The target is a PASTA domain-containing protein from Thermincola: MHGGTAKDLPDLIGFDINEALETLDRLGYKVKEVQVTKPIFATEPIGGAKVVRLKPVGDNLLQVVVAYQDYLKGGA

The starting antibody Fv, with its heavy chain (HC) and light chain (LC) each numbered sequentially, is: VH: EVKLVESEGGLVQPGSSMKFSCTASGFTFSDYDMAWVRQVPGKGLEWVANINKDGSLTDYLDSLKSRFIISRDNAKNILYLQMSSLKSEDTATYYCARIVRLRVFGYWGQGTTLTVSS VL: DIVMTQSQKFMSTSVGDRVSVTCKASQNIFSFLAWYQQKPGQSPKALIYSASNRLSGVPDRFTGSGSGTDFTLTINNVQSEDLAYFCQQTLGYVLTFGGGTKLEIK

The predicted pose of the binder on its target:
């Protein structure tokens, strides 16, 4: 790490994805991808996506995992 | 006034090497991440590479990573792009760009044209 | 790689009109989209970041909207010099652009 380790990652769990990515950009991190996790039977998301995990995948390079706060059910 | 001026382009043969420079003025060069973006004739814009403000981190389009090197000289306010093993598909207008936030290219040079032809 | 599609390559319009330029992402990019203007013989100029935020000095006749995969740049009071518009996603490691939309002023 060019000044830190995985333990020095910013504490962004629970943050809205837009706010989290702006913060990561300001801190010099880059995002490899954003992975959305959802319940198997979920259809339409409700509300904003929140960060549930940051995974280091290279020098200042992260994979960000998000989940929506809720989903529509039973519609299909 | 933010100003970015790319060095002169040229016509080269496949397999050749070439180096572009971009002279920056009107801002504190070492405070900003920089980029190269190219515009292929008849096609759109294609990101080439980024370099962070102190030069310690670089990012490349994967297909170019083995042949292109972005670098900077903060004492001279110059951004560089070293290109080797040039191919006809590298023919494009190359722009020096200043990244303003969230990897948006806020300021662009006038562009310099590379033609790779046998 | 995230593919950015601008399905309308050309749009006819007149000075003073309101037009909407659309852009579609191949996957959810949330609000991480920028818009650029390019005039003939000139380099691109950034207009919008984060889907809807104008950069400093950009007139308020340019309005960005959308999130997820579908994005729109609305241009009110089209000028005779409003020519080509490109979208760019800023989410992925590999930065990609749409193919562009050229306004043809009649």
């Amino acid at each position: 790490m060019h000044g830190g380790t995985a333990k020095d990652l910013p504490d962004l769990i629970g943050f809205d994805i837009n706010e989290a990515l702006e913060t990561l950009d300001r801190l010099g991190y880059k995002v490899k991808e954003v992975q959305v996790t959802k319940p198997i039977f979920a259809t339409e998301p409700i509300g904003g996506a929140k960060v549930v995990r940051l995974k280091p995948v290279g020098d200042n390079l992260l994979q960000v995992v998000v989940a929506y706060q809720d989903y529509l059910k039973g519609g299909a | 006034e933010v100003k970015l001026v790319e060095s002169e382009g040229g016509l080269v043969q496949p397999g050749s090497s070439m180096k572009f420079s971009c002279t920056a003025s009107g801002f504190t060069f070492s405070d900003y991440d920089m980029a190269w973006v190219r515009q292929v004739p008849g096609k759109g814009l294609e990101w080439v590479a980024n370099i962070n403000k102190d030069g310690s981190l670089t990012d490349y389009l994967d297909s170019l990573k083995s042949r292109f090197i972005i670098s900077r000289d903060n004492a001279k306010n110059i951004l560089y792009l070293q290109m080797s093993s040039l191919k006809s598909e590298d023919t494009a207008t190359y722009y020096c760009a200043r990244i303003v936030r969230l990897r948006v290219f806020g300021y662009w040079g006038q562009g310099t044209t590379l033609t790779v032809s046998s | 790689d995230i593919v950015m599609t601008q399905s309308q390559k050309f749009m006819s319009t007149s000075v003073g009109d309101r037009v909407s330029v659309t852009c579609k992402a191949s996957q959810n990019i949330f609000s991480f989209l920028a818009w650029y203007q390019q005039k003939p013989g000139q380099s691109p100029k950034a207009l919008i970041y984060s889907a809807s935020n104008r950069l400093s000095g950009v007139p308020d006749r340019f309005t960005g909207s959308g999130s997820g995969t579908d994005f729109t740049l609305t241009i009110n009071n089209v000028q005779s010099e409003d020519l080509a518009y490109f979208c760019q996603q800023t989410l992925g490691y590999v930065l990609t652009f749409g193919g562009g939309t050229k306004l043809e002023i009649k």

All structures here are computed, and every outcome is a prediction drawn from a modeled interface score, not a measurement.

## Round 1: Positions HC 102 and LC 31

HC Leu102, in CDR-H3, lies against Glu22 and Asp25 on the target's helix, with a backbone hydrogen bond to Asp25. LC Ser31, in CDR-L1, grazes target Asn18. What do HC L102R and LC S31N do?

The pair is predicted to boost binding and becomes the parent sequence. Arg102 packs against target Leu21, Glu22 and Asp25, hydrogen-bonds to the Leu21 backbone and forms a salt bridge with Asp25, as HC Arg103 now does too. Asn31 still only grazes Asn18, and LC Asn28 loses a hydrogen bond to target Tyr68. Positive charge meeting an acidic helix is the likely benefit, though neither mutation is tested alone.

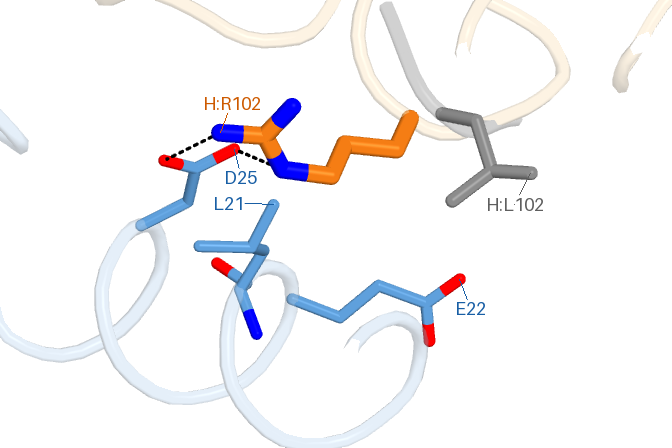
HC L102R beside target Leu21, Glu22 and Asp25, with the old side chain gray, the new one orange and target residues blue. These views use one predicted model apiece and draw its polar contacts as dashes; the text goes by what most predictions agree on, which may be fewer bonds.

## Round 2: Position LC 53

LC Asn53, in CDR-L2, has no steady contact with the target. Does adding a charge through LC N53K matter?

The score is essentially unchanged, and the parent sequence stays. Lys53 makes no steady contact either, so its charge presumably finds no partner.

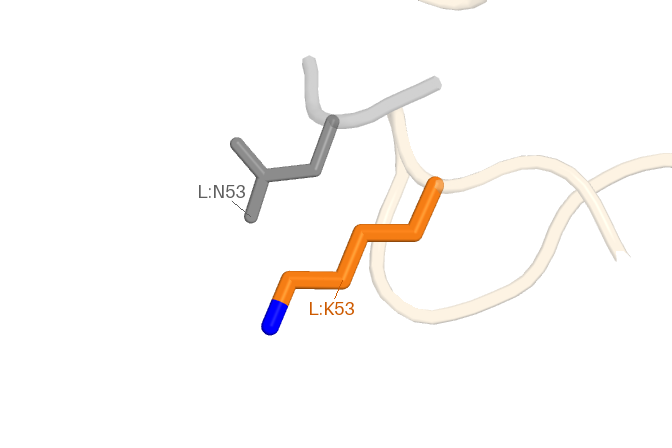
LC N53K, with no target residue near enough to draw.

## Round 3: Positions HC 102 and LC 31

HC Arg102 holds target Leu21, Glu22 and Asp25, while LC Asn31 brushes Asn18. How do HC R102P and the reversion LC N31S fare?

They rank far lower and are discarded. No reliable bound structure emerges. Since the starting design docks with Ser31, suspicion falls on proline, which lacks both charge and a backbone NH and may distort the loop.

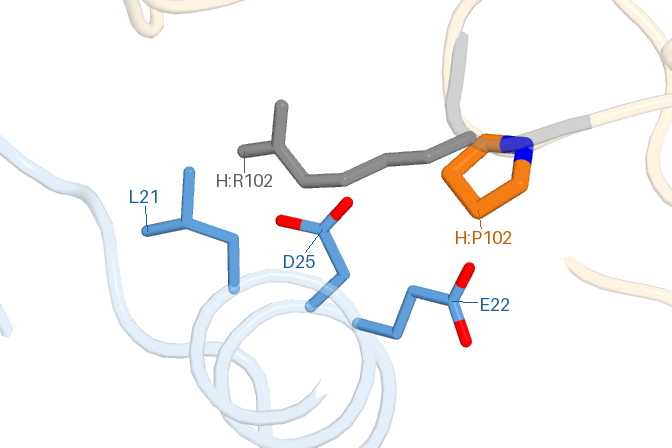
HC R102P laid onto the earlier pose, near target Leu21, Glu22 and Asp25.

## Round 4: Positions HC 101 and LC 30

HC Arg101, in CDR-H3, has no lasting target contact. LC Phe30, in CDR-L1, covers Val34, Val36, Val66 and Tyr68 on the target's strands. What follows from HC R101S with LC F30L?

This variant is superior by the score and is the new parent sequence. Ser101 stays out of contact, and Leu30 keeps Val34 and Val36. Leucine may fit this hydrophobic patch more comfortably, or removing an unpaired arginine may help; the contacts do not settle it.

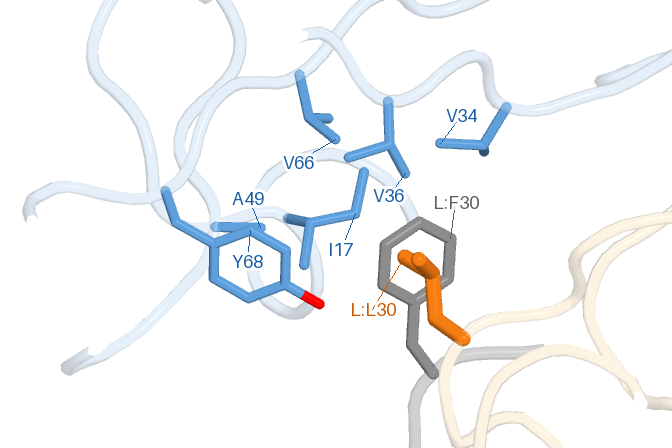
LC F30L facing target Ile17, Val34, Val36, Ala49, Val66 and Tyr68.

## Round 5: Positions LC 32 and 93

LC Phe32, in CDR-L1, rests on target Ile17, Asn18 and Leu21. LC Tyr93, in CDR-L3, packs against Lys30 in a target loop and shares a backbone hydrogen bond with Val31. What about the more polar LC F32Y and LC Y93N?

Together they are predicted to diminish binding, so neither is kept. Tyr32 hydrogen-bonds to Asn18 and keeps Leu21 but leaves Ile17, while Asn93 preserves the listed tyrosine contacts with Lys30 and Val31. The new hydrogen bond may not repay the lost hydrophobic packing.

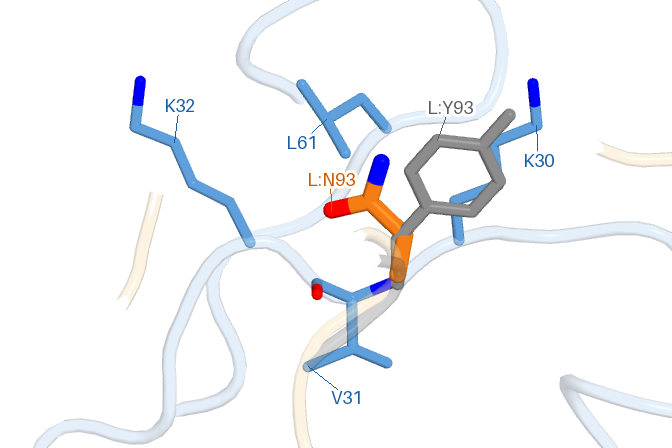
LC Y93N near target Lys30, Val31, Lys32 and Leu61.

## Round 6: Positions HC 103 and LC 30

HC Arg103, in CDR-H3, pairs with target Asp25, and LC Leu30 sits on Val34 and Val36. Where do HC R103L and LC L30I leave the design?

It ranks lower, and the parent sequence stands. Leu103 has no steady contact, and Ile30 trades both valines for target Ile17. The missing salt bridge or isoleucine's different branching could be responsible.

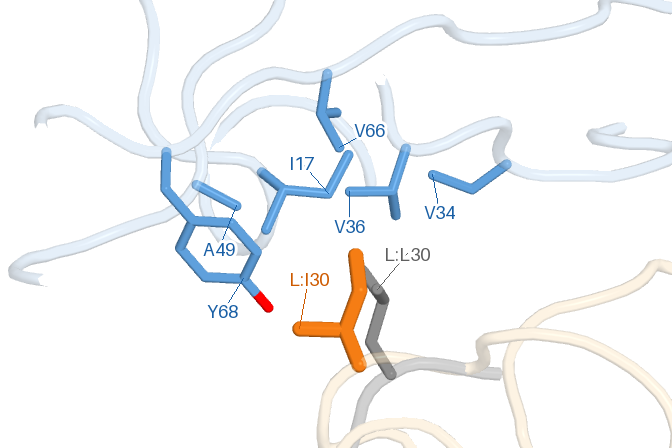
LC L30I near target Ile17, Val34, Val36, Ala49, Val66 and Tyr68.

## Round 7: Positions LC 30 and 91

LC Leu30 and LC Leu91, the latter in CDR-L3, both touch target Val34, and Leu30 also reaches Val36. How does this patch respond to LC L30F with LC L91F?

The pair is far inferior by the score and is dropped. The model cannot place the antibody with confidence. Phe30 docks in earlier designs, so Phe91, or two rings crowding one valine, is the likelier cause.

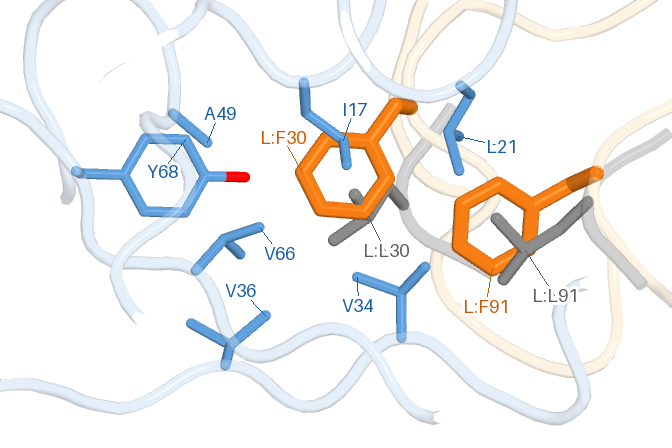
LC L30F and L91F with target Ile17, Leu21, Val34, Val36, Ala49, Val66 and Tyr68.

## Round 8: Positions HC 33 and 102

HC Asp33, in CDR-H1, makes no steady contact, whereas HC Arg102 packs on target Leu21 and Glu22 and pairs with Asp25. What happens with HC D33S and HC R102P?

Predicted binding diminishes sharply, and both are rejected. No dependable pose appears. Proline is the common thread with round 3, although Ser33 may contribute.

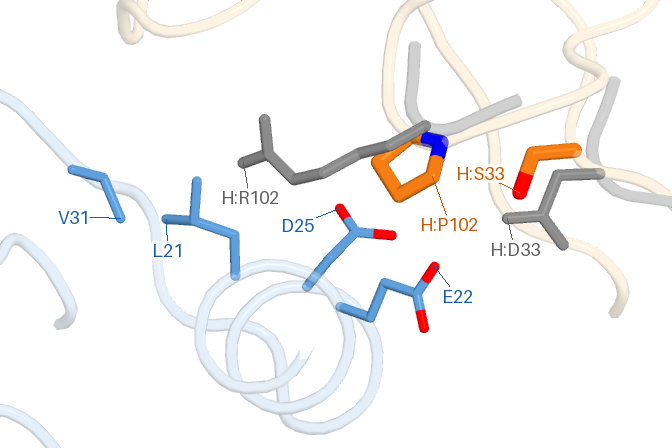
HC R102P and D33S with target Leu21, Glu22, Asp25 and Val31.

## Round 9: Positions HC 102 and LC 30

With HC Arg102 on the target's helix and LC Leu30 on its Val34 and Val36, what does HC R102P do alongside LC L30F?

The variant ranks far below the parent sequence, which remains. Phe30 keeps both valines, but Pro102 has no steady contact, suggesting that losing the hold on the helix is the main cost.

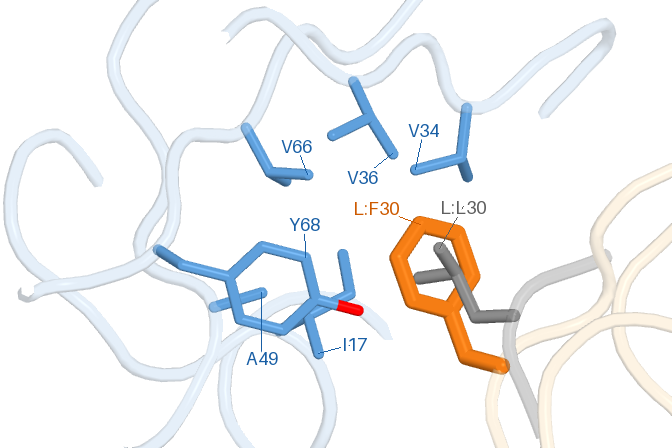
LC L30F beside target Ile17, Val34, Val36, Ala49, Val66 and Tyr68.

## Round 10: Positions HC 57 and LC 30

HC Leu57, in CDR-H2, leans on target Arg26 and Gly28, and LC Leu30 on Val34 and Val36. What is the effect of HC L57E with LC L30W?

By the score this is much inferior, and it is set aside. Glu57 gains a salt bridge with target Lys30 and a hydrogen bond to Asn60, while Trp30 extends to Ile17, Ala49 and Val66. Yet HC Arg102 and Arg103 both release Asp25, though Arg102 pairs with Glu22 instead. The new contacts seem to come at the expense of more valuable ones.

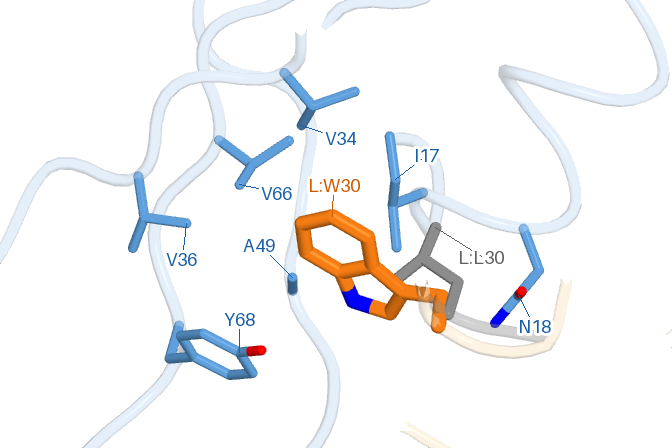
LC L30W with target Ile17, Asn18, Val34, Val36, Ala49, Val66 and Tyr68.

## Round 11: Position LC 32

LC Phe32 covers Ile17, Asn18 and Leu21 on the target's helix. How does arginine fare here, in LC F32R?

This single mutation is predicted to diminish binding greatly and is not kept. Like tyrosine, Arg32 hydrogen-bonds to Asn18 and retains Leu21 but loses Ile17. HC Arg102 also lets go of Leu21 and Asp25. This stretch of helix apparently prefers a nonpolar partner.

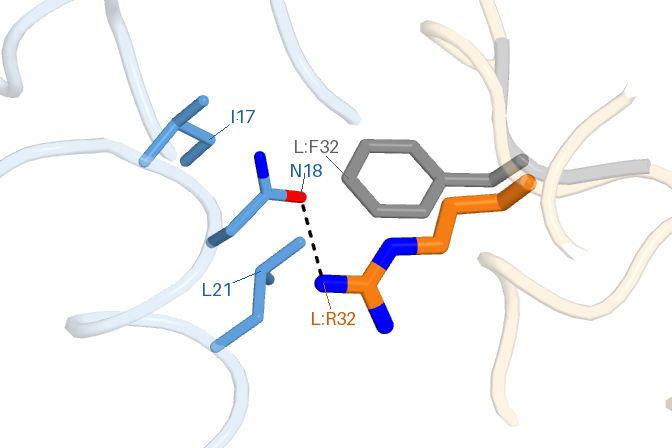
LC F32R against target Ile17, Asn18 and Leu21.

## Round 12: Positions HC 102 and LC 30

HC Arg102 contacts target Leu21, Glu22 and Asp25, and LC Leu30 contacts Val34 and Val36. What comes of HC R102W and LC L30D?

The design ranks much lower and is abandoned. No trustworthy complex is modeled. Either mutation could explain this: tryptophan cannot form the salt bridge, and aspartate brings charge to a hydrophobic patch.

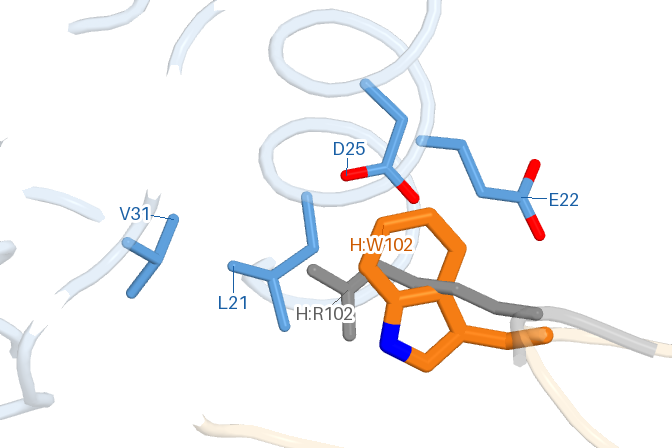
HC R102W laid onto the earlier pose, near target Leu21, Glu22, Asp25 and Val31.

## Round 13: Position LC 92

LC Gly92, in CDR-L3, only skims target Val31 and Lys32. What does it gain or lose from a side chain, through LC G92T?

The mutation is predicted to boost binding and joins the parent sequence. Thr92 packs against Lys32, LC Tyr93 now reaches that lysine too, and LC Asn28 meets target Val36. Threonine probably fills a gap and may steady the loop.

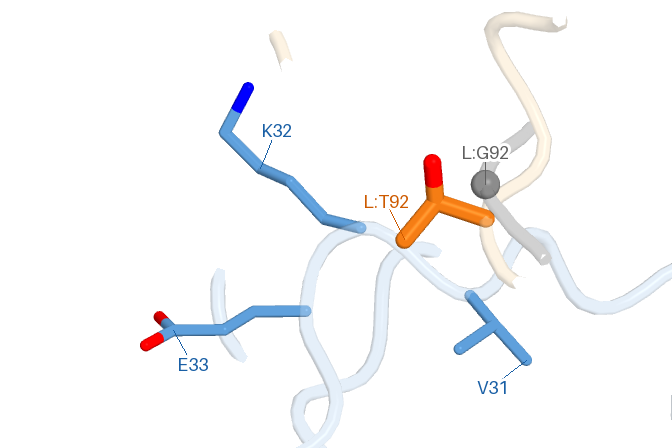
LC G92T next to target Val31, Lys32 and Glu33.

## Round 14: Position LC 93

LC Tyr93 now packs on target Lys30, Lys32 and Leu61, keeping its backbone bond with Val31. How does a larger ring, LC Y93W, compare?

It is markedly inferior by the score, so tyrosine stays. Trp93 keeps Lys30 and Val31 but leaves Lys32 and Leu61 and hydrogen-bonds to Asp25. HC Arg102 loses Asp25 and Leu21, suggesting that the indole competes for its place.

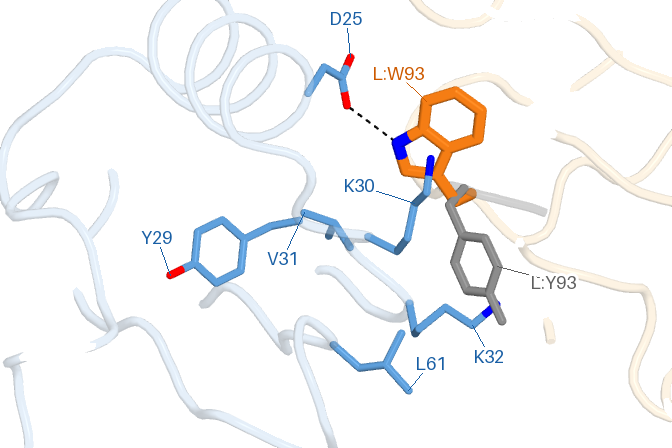
LC Y93W among target Asp25, Tyr29, Lys30, Val31, Lys32 and Leu61.

## Round 15: Positions LC 93 and 94

LC Tyr93 spans target Lys30 through Lys32 and Leu61, while neighboring LC Val94 has no steady contact. What do LC Y93D and LC V94L bring?

They rank lower and are not carried forward. Leu94 remains out of contact. Asp93 holds Lys30 and Val31 but loses Lys32 and Leu61, and it sits near target Asp25, where like charges probably repel.

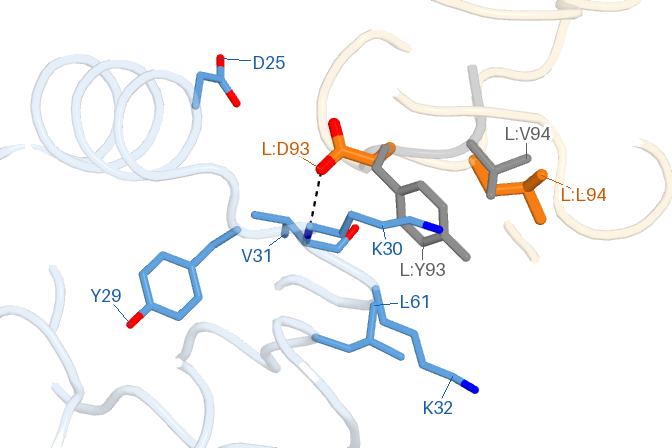
LC Y93D and V94L with target Asp25, Tyr29, Lys30, Val31, Lys32 and Leu61.

## Round 16: Positions HC 59 and LC 93

HC Asp59, in CDR-H2, forms a salt bridge with target Lys30, which LC Tyr93 touches along with Val31, Lys32 and Leu61. What is the result of HC D59S and LC Y93L?

Predicted binding falls steeply, and the parent sequence is retained. Ser59 has no steady contact, and Leu93 keeps only Lys30, losing even the backbone bond. Both losses plausibly loosen the hold on this loop.

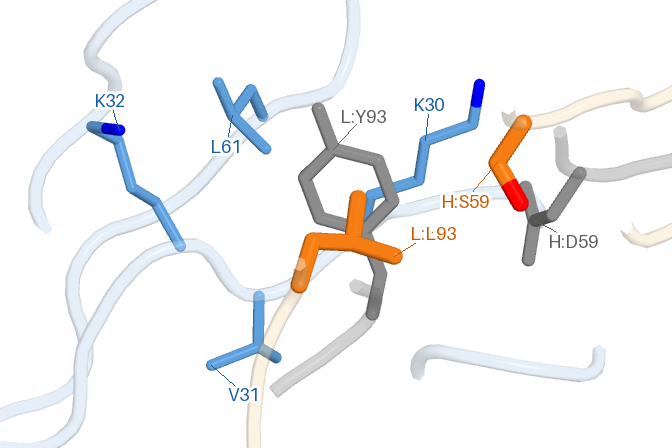
LC Y93L and HC D59S near target Lys30, Val31, Lys32 and Leu61.

## What the predictions favor

The best design, from round 13, ranks far higher than the start and has a confidently modeled interface. It carries HC R101S and L102R with LC F30L, S31N and G92T: VH: EVKLVESEGGLVQPGSSMKFSCTASGFTFSDYDMAWVRQVPGKGLEWVANINKDGSLTDYLDSLKSRFIISRDNAKNILYLQMSSLKSEDTATYYCARIVSRRVFGYWGQGTTLTVSS VL: DIVMTQSQKFMSTSVGDRVSVTCKASQNILNFLAWYQQKPGQSPKALIYSASNRLSGVPDRFTGSGSGTDFTLTINNVQSEDLAYFCQQTLTYVLTFGGGTKLEIK

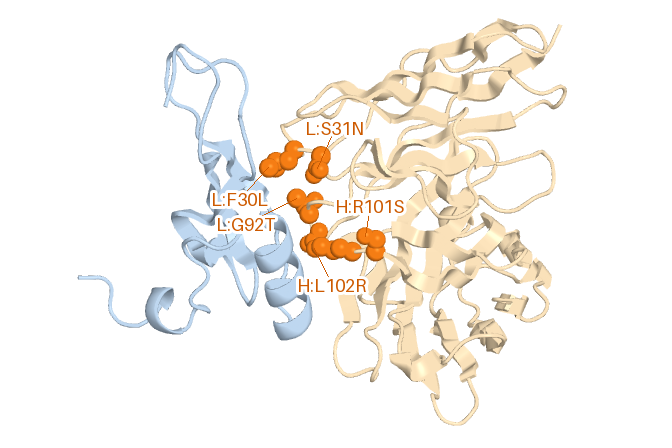
The final complex, with the target pale blue, the binder pale orange and side chains differing from the start as orange spheres.

On the target's helix, the predictions favor arginines at HC 102 and 103 to pair with Asp25, and a nonpolar ring at LC 32 over Ile17, Asn18 and Leu21. On the strands, they favor leucines at LC 30 and 91 for the patch around Val34, Val36 and Tyr68. At the target's loop, they favor HC Asp59 opposite Lys30, HC Leu57 on Gly28, a small side chain such as threonine at LC 92 against Lys32, and LC Tyr93 reaching both lysines and Leu61 while its backbone bonds to Val31.

They disfavor proline at HC 102, polar replacements at LC 32, bulky rings or charge on the valine patch, and tryptophan or an acid at LC 93, although many of these appear only in paired mutations. Above all, avoid adding contacts that cost the Asp25 salt bridge: every variant in which HC Arg102 gives it up ranks far lower.